The target was a MarR family DNA-binding transcriptional regulator from Agromyces, possibly a single domain of it: MSSAEEPLLEADDWTFFDGFVGMHFELARELDRRLQDDVGISQPDYGVLLTLFRTPERRLRPGALGEMMGWEKSRVSHHLTRMASRGLIERIECDTDGRGSLIVMTRLGRLAFLRATREHGRDIRTLFLDVLEPDERRAIADASARVRARIRELREAAAG

The starting design was a 78-residue minibinder: MEELLKEFKDLIEKAPESEEAKQDARDFYELLMNTNGDKEFAGKLLEQTFEVQAEAIPSEEGLEKVKKVYEKIKKLLA

Folding the sequences together gives this model.
């Protein structure tokens, strides 16, 4: 009894996976290009703005923002500095204890967020949702959840 | 609620002088209409829309009209 005799993936498996990965990269690249063209921000920029927007006072310490984005400290620091230099966010002093800083959207950042939400939503609908039937959307959602759960399970087991 | 949101849209579209702000008003109204019953998201979106559009309104009278409708909608979303 030997599993080494069977290939890990067959031709149809490779065709499916290559199609999915190809679609993902093309979609992500087109969405980012359109967001940049229409609003002047990237998808990571939008992610920061959305994270701030969802916070009750629309302000966060850089560390908390990094945790919510799932970014390492160096990445969050670097990205926030670039967004600040472009006028989308700013650092303000924490009023309650005078320590550290809070990240807030500027007026330009708030406007960019609203415009990006409009355009990104339209593009997601046009490029992705509109070409899918309702049962295909449900199937993709269910399969995606299972794949994500398997990844988390295996990562937790390895950390254990 | 729909009637108040349409009144809000009409006011934030009419009061600014720039065509960019008028187009923003129309687009932000569409966002507000498509929140799928998520009142928290809709409330935050409404607040941020008011904040950015208020700065585009030159007259105090126009701003007060918009503010009155905004406050009514905010109260209904609370």

The site was mostly helical. The target's Phe53, Leu111 and Leu114 offered hydrophobic surface among its positively charged Arg58, Arg107, Arg110, Arg115 and Arg118, and the binder faced them with helices 2 and 3. All structures and binding outcomes here were predictions, with no experimental support. Each round changed the binder and was compared with the reference, the best design up to then.

## Round 1: positions 23 and 28

Here p.Gln23His/p.Phe28Met was examined, in helix 2. Gln23 had no steady contact, while Phe28 lay against the target's Leu111, Leu114 and Arg115. Predicted binding was greatly diminished, and no reliable pose emerged. Flexible methionine may have covered this patch less well than a flat ring, although the histidine could also have contributed.

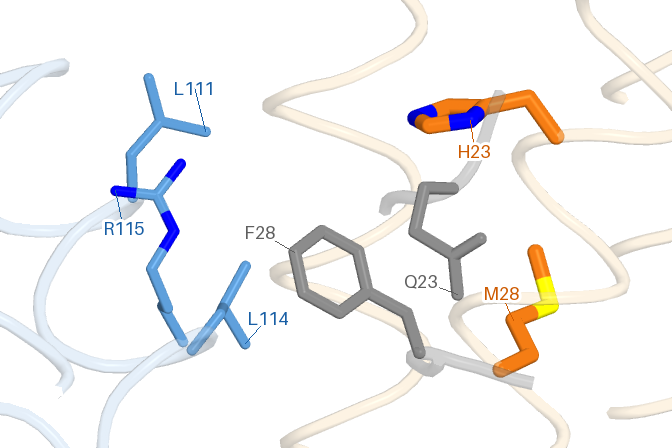
The p.Gln23His/p.Phe28Met changes near target Leu111, Leu114 and Arg115, with old side chains gray, new ones orange and target residues blue. Throughout, dashed lines are the polar contacts of just the one model drawn; the text follows the consensus of the predictions, so the two can differ.

## Round 2: positions 24, 44 and 45

The binder was modified through p.Asp24Glu/p.Lys44Glu/p.Leu45Ala. Asp24 formed a salt bridge with target Arg115. In helix 3, Lys44 and Leu45 rested on target Phe53, and Lys44 hydrogen-bonded to the backbone of target Arg54. Predicted affinity fell steeply, leaving no dependable complex. Glutamate cannot donate lysine's hydrogen bond, and alanine probably left Phe53 less covered.

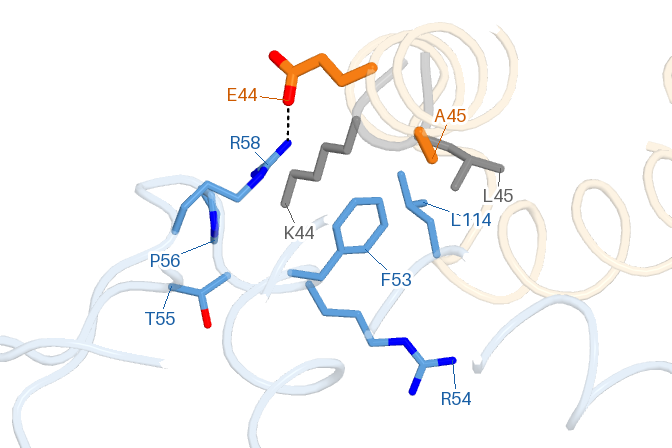
The p.Lys44Glu/p.Leu45Ala changes near target Phe53 and Arg54.

## Round 3: positions 36 and 46

In p.Asn36Leu/p.Leu46Val, neither loop residue Asn36 nor Leu46 in helix 3 had a lasting target contact. This binder was expected to bind more avidly, and it became the reference. The new residues also stayed off the target, so contacts did not explain the gain.

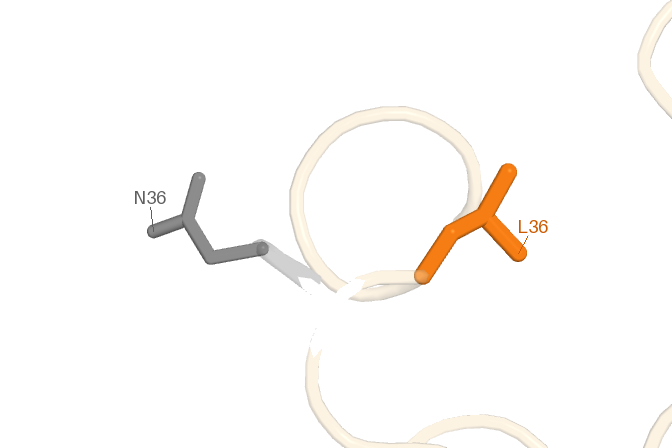
The p.Asn36Leu change, with the old binder superimposed on the new pose and no target residue near enough to draw.

## Round 4: positions 48, 56 and 65

Next came p.Gln48Met/p.Ala56Val/p.Lys65Ile. Gln48, in helix 3, lay against target Phe53, Arg110 and Leu114, hydrogen-bonding to Arg58 and the Arg110 backbone. Ala56 and Lys65, in helices 3 and 4, had no steady contacts. The predicted effect was a large reduction in binding.

Met48 gave up the hydrogen bonds but extended its packing to target Arg58, Met105 and Phe113. Val56 grazed target Arg107, and Ile65 touched no target residue. Binder Phe41 gained target Leu50 and Thr117, while Glu20 and Asp24 lost their bridges to target Arg115 and Phe28 left target Leu111, suggesting that helix 2 had shifted.

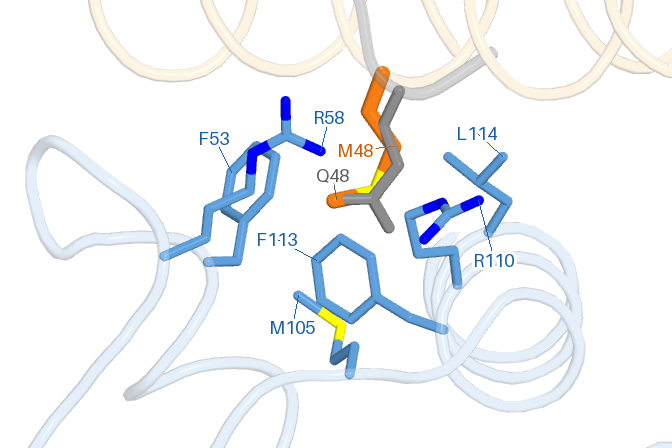
The p.Gln48Met change among target Phe53, Arg58, Met105, Arg110, Phe113 and Leu114.

## Round 5: positions 20 and 47

The changes p.Glu20Gln/p.Glu47Ala replaced glutamates in helices 2 and 3 that bridged to target Arg115 and Arg58, respectively. Predicted affinity was severely compromised, and the pose became uncertain. Removing negative charge plausibly weakened attraction to this arginine-rich surface.

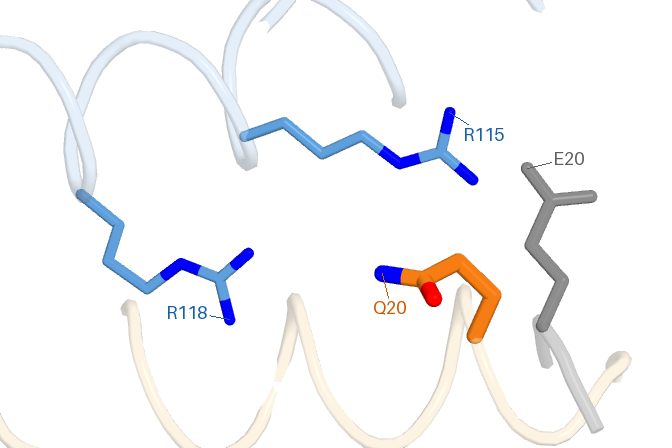
The p.Glu20Gln change near target Arg115 and Arg118.

## Round 6: positions 44, 48 and 52

Here p.Lys44Gln/p.Gln48Tyr/p.Val52Tyr was examined. Lys44 and Gln48 adjoined target Phe53, and Val52, further along helix 3, nestled against target Arg110, Leu111 and Leu114. Modelled binding was sharply diminished, with no trustworthy pose. The tyrosines may have been too bulky for the centre of the interface.

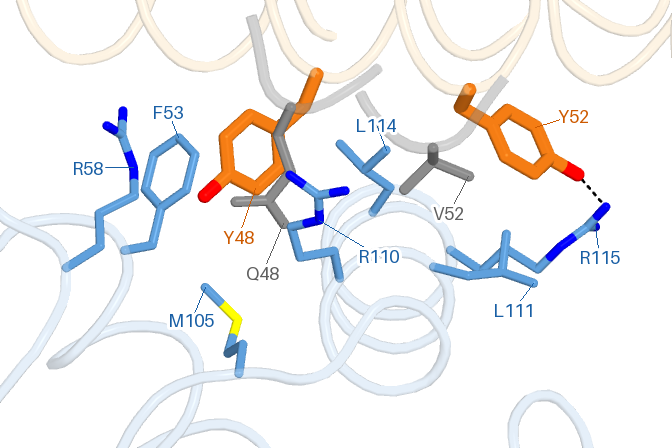
The p.Gln48Tyr/p.Val52Tyr changes near target Phe53, Arg110, Leu111 and Leu114.

## Round 7: positions 44, 48 and 49

Through p.Lys44Ile/p.Gln48Leu/p.Thr49Ile, helix 3 became more hydrophobic. Lys44 and Gln48 had supplied hydrogen bonds and packing around target Phe53, while Thr49 only brushed target Leu114. Computed affinity fell far, and the binder could not be placed reliably. The branched replacements may have fitted too poorly to repay the lost hydrogen bonds.

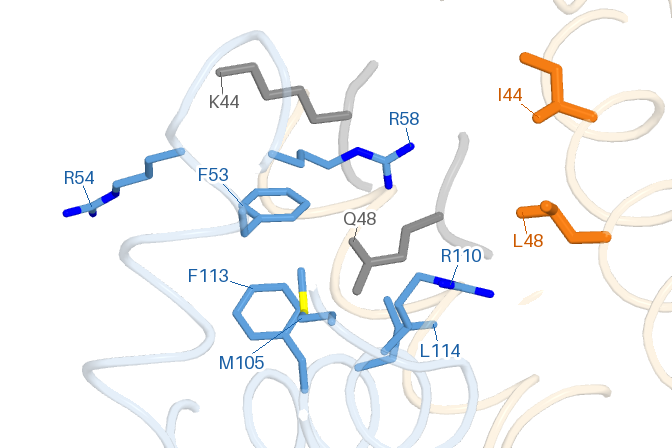
The p.Lys44Ile/p.Gln48Leu changes, superimposed on the earlier design's pose, near target Phe53, Arg54 and Arg110.

## Round 8: positions 52 and 55

The pair p.Val52Trp/p.Glu55Asp altered Val52, seated by target Leu111 and Leu114, and Glu55, a helix 3 residue bridging to target Arg107. This binder was expected to bind far less avidly, and it had no convincing pose. Tryptophan probably crowded valine's place, and aspartate may have been too short for the bridge.

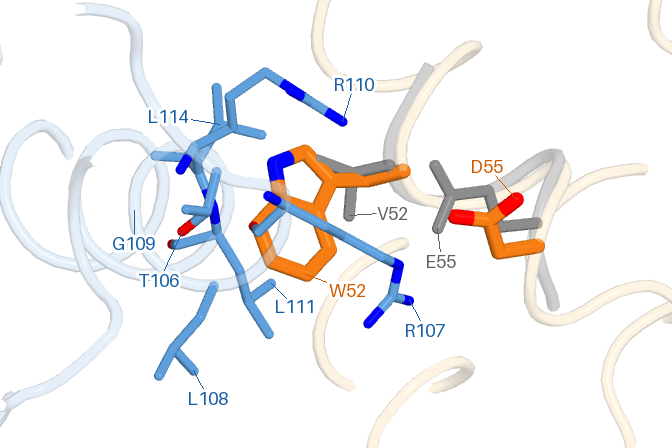
The p.Val52Trp/p.Glu55Asp changes, superimposed on the earlier design's pose, near target Arg107, Arg110, Leu111 and Leu114.

## Round 9: positions 45, 48 and 55

In p.Leu45Phe/p.Gln48Phe/p.Glu55Gln, the old Leu45 and Gln48 touched target Phe53, and Glu55 paired with target Arg107. The predicted effect was a large reduction, without a credible pose. Crowding by the rings, loss of charge, or both could have been responsible.

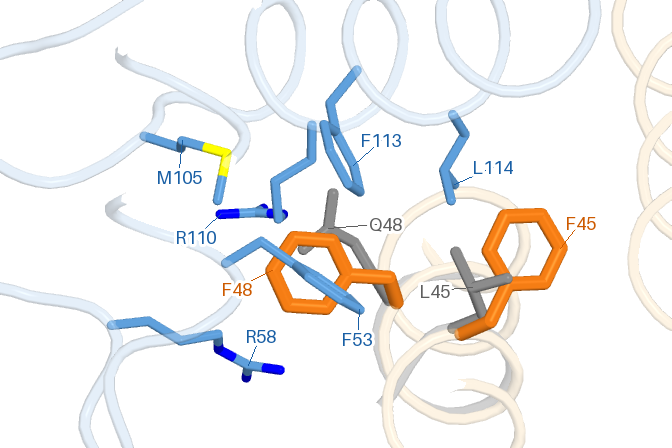
The p.Leu45Phe/p.Gln48Phe changes near target Phe53, Phe113 and Leu114.

## Round 10: positions 48 and 76

The changes p.Gln48Met/p.Leu76Ala replaced the glutamine that hydrogen-bonded to target Arg58 and Arg110, and a helix 4 leucine outside the interface. Predicted affinity was improved, and this became the reference.

Met48 again met target Phe53, Arg58, Met105, Arg110, Phe113 and Leu114, while Ala76 made no contact. A long, unbranched, nonpolar chain seemed to suit this pocket, although its effect was not separated from that of Ala76.

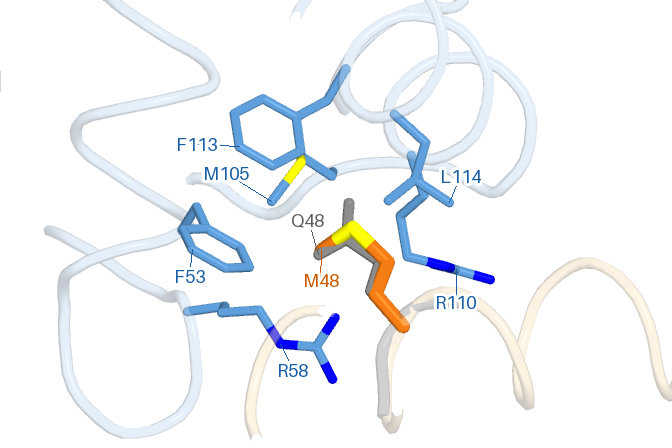
The p.Gln48Met change beside target Phe53, Met105, Phe113 and Leu114.

## Round 11: positions 56 and 65

Here p.Ala56Val/p.Lys65Ile was examined with Met48 already present. Ala56 skimmed target Arg107, and Lys65 had no steady contact. Predicted binding was greatly diminished.

The new residues' own contacts were unchanged. Binder Phe41 gained target Leu50, but Val52 lost target Arg110, and the bridges from Glu20 and Asp24 to target Arg115 vanished again. The pair apparently acted indirectly and probably explained round 4 too.

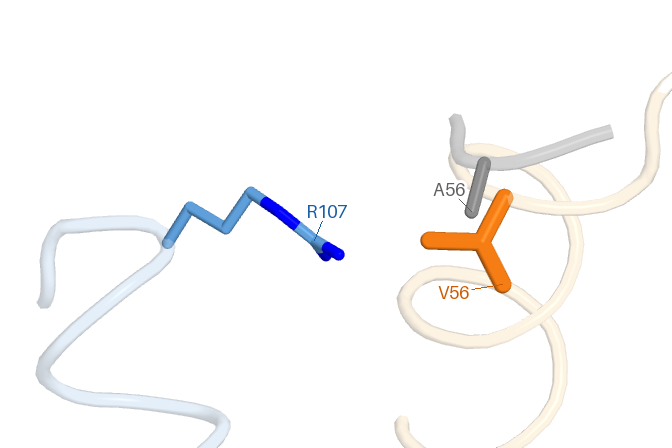
The p.Ala56Val change beside target Arg107.

## Round 12: positions 24 and 55

Through p.Asp24Ser/p.Glu55Gln, the binder gave up acids that bridged to target Arg115 (Asp24) and to Arg107 and Arg110 (Glu55). Its predicted affinity fell markedly.

Ser24 only grazed target Leu111 and Leu114, and Gln55 hydrogen-bonded to Arg107. Some packing appeared elsewhere, but binder Glu20 and Glu51 lost their bridges to Arg115 and Arg110, and Phe28 left Leu114. Neutral polar groups seemed poor substitutes for these charges.

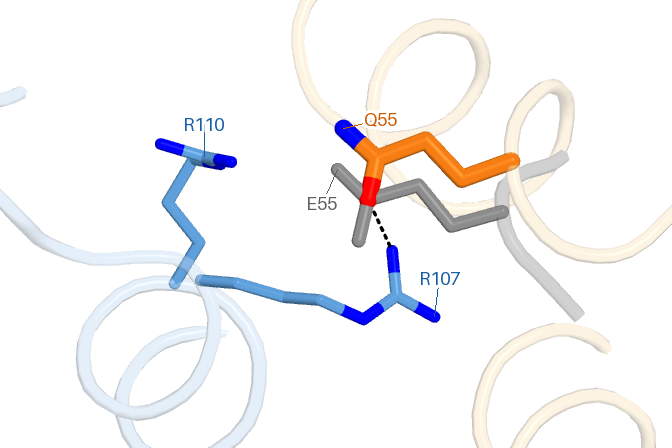
The p.Glu55Gln change near target Arg107 and Arg110.

## Round 13: positions 28 and 48

The pair p.Phe28Trp/p.Met48Val altered Phe28, on target Leu111, Leu114 and Arg115, and Met48, in the neighbouring pocket. This binder was expected to bind much less avidly. Trp28 lost Arg115, and Val48 no longer reached target Met105 or Phe113, although binder Leu45 gained Leu114. Valine was probably too short, and the larger ring brought no new partner.

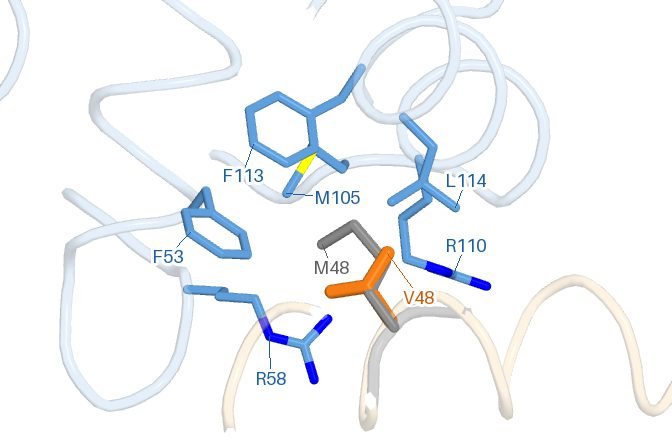
The p.Met48Val change near target Phe53, Met105, Phe113 and Leu114.

## Round 14: positions 27, 49 and 55

In p.Asp27Asn/p.Thr49Asn/p.Glu55Lys, the old Asp27 in helix 2 bridged to target Arg118 but sat near the like charge of target Glu119. Thr49 brushed target Leu114, and Glu55 bridged to target Arg107 and Arg110. The predicted effect was a large reduction.

Asn27 still leaned on Arg118, Asn49 brushed Leu114, and Lys55 scarcely reached Arg107. A positive charge facing arginines was the likeliest cause.

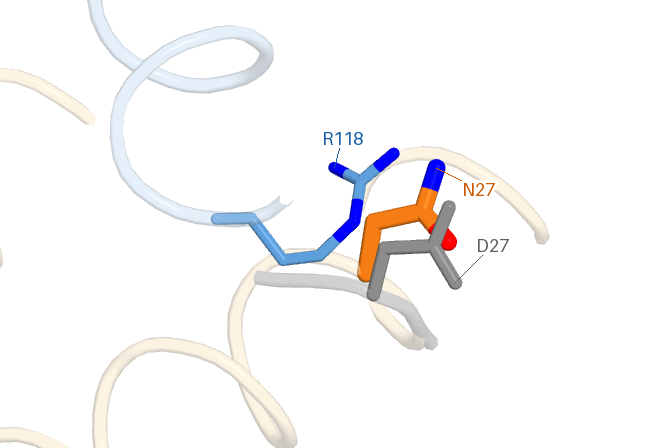
The p.Asp27Asn change beside target Arg118.

## Round 15: positions 30 and 55

The changes p.Glu30Trp/p.Glu55Trp replaced Glu30 in helix 2, paired with target Arg118 and Arg122, and Glu55, paired with target Arg107 and Arg110. Modelled affinity was badly compromised. Trp30 found no steady partner, and Trp55 merely rested on Arg107. Aromatic packing apparently could not replace the salt bridges.

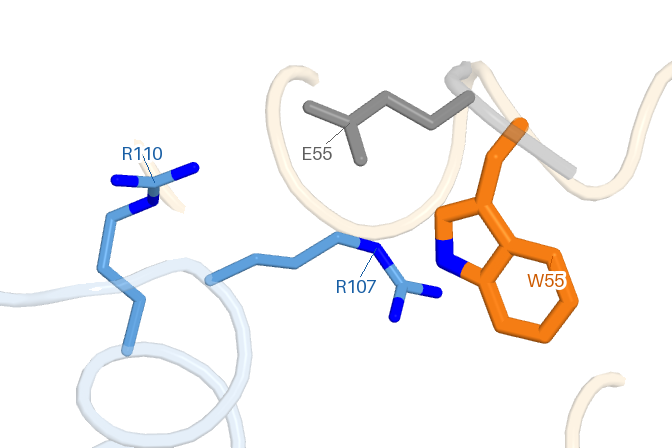
The p.Glu55Trp change near target Arg107 and Arg110.

## Round 16: positions 16, 27 and 56

Here p.Pro16Val/p.Asp27Asn/p.Ala56Val was examined. Loop residue Pro16 had no steady contact, Asp27 bridged to target Arg118 near Glu119, and Ala56 skimmed target Arg107. Predicted binding was enhanced, making this the reference.

Val16 stayed off the target, and Val56 still skimmed Arg107. Asn27 hydrogen-bonded to Arg118, including through a backbone contact, and may have helped by relieving repulsion from Glu119, though no change was isolated. Since Asn27 and Val56 were tolerated here, suspicion fell more on their companions in round 14 and on Ile65 in rounds 4 and 11.

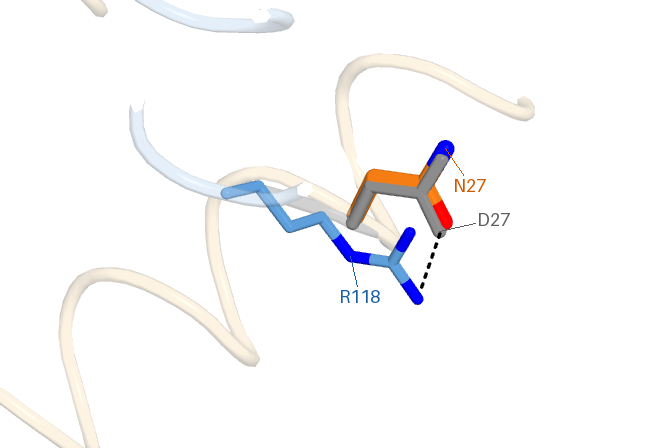
The p.Asp27Asn change next to target Arg118.

## The resulting design

The best design overall came from round 16 and carried p.Pro16Val/p.Asp27Asn/p.Asn36Leu/p.Leu46Val/p.Gln48Met/p.Ala56Val/p.Leu76Ala. It had a confidently modelled interface and was predicted to bind far better than the starting design.

Its sequence was: MEELLKEFKDLIEKAVESEEAKQDARNFYELLMNTLGDKEFAGKLVEMTFEVQAEVIPSEEGLEKVKKVYEKIKKALA

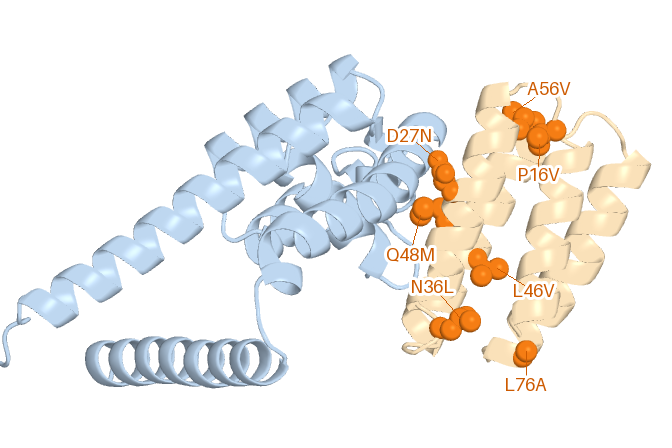
The final complex, with the target pale blue, the binder pale orange and side chains differing from the start as orange spheres.

## What the target wanted

The predictions favored a closely fitted hydrophobic centre. Binder Phe28 and a compact Val52 covered target Leu111 and Leu114, while a long, flexible Met48 reached Met105 and Phe113. Binder Phe41, Lys44 and Leu45 surrounded target Phe53, with lysine also bonding to the Arg54 backbone.

Around this centre they favored acids: binder Glu20 and Asp24 for target Arg115, Glu30 for Arg118, Glu51 for Arg58 and Arg110, and Glu55 for Arg107 and Arg110. Binder position 27, near target Glu119, accepted a neutral amide.

They disfavored designs with aromatic rings at binder position 48 or 52, branched chains at 48, any tested replacement of Phe28, Lys44 or Glu55, or isoleucine at 65. Because changes always came in groups, each of these preferences remained an inference.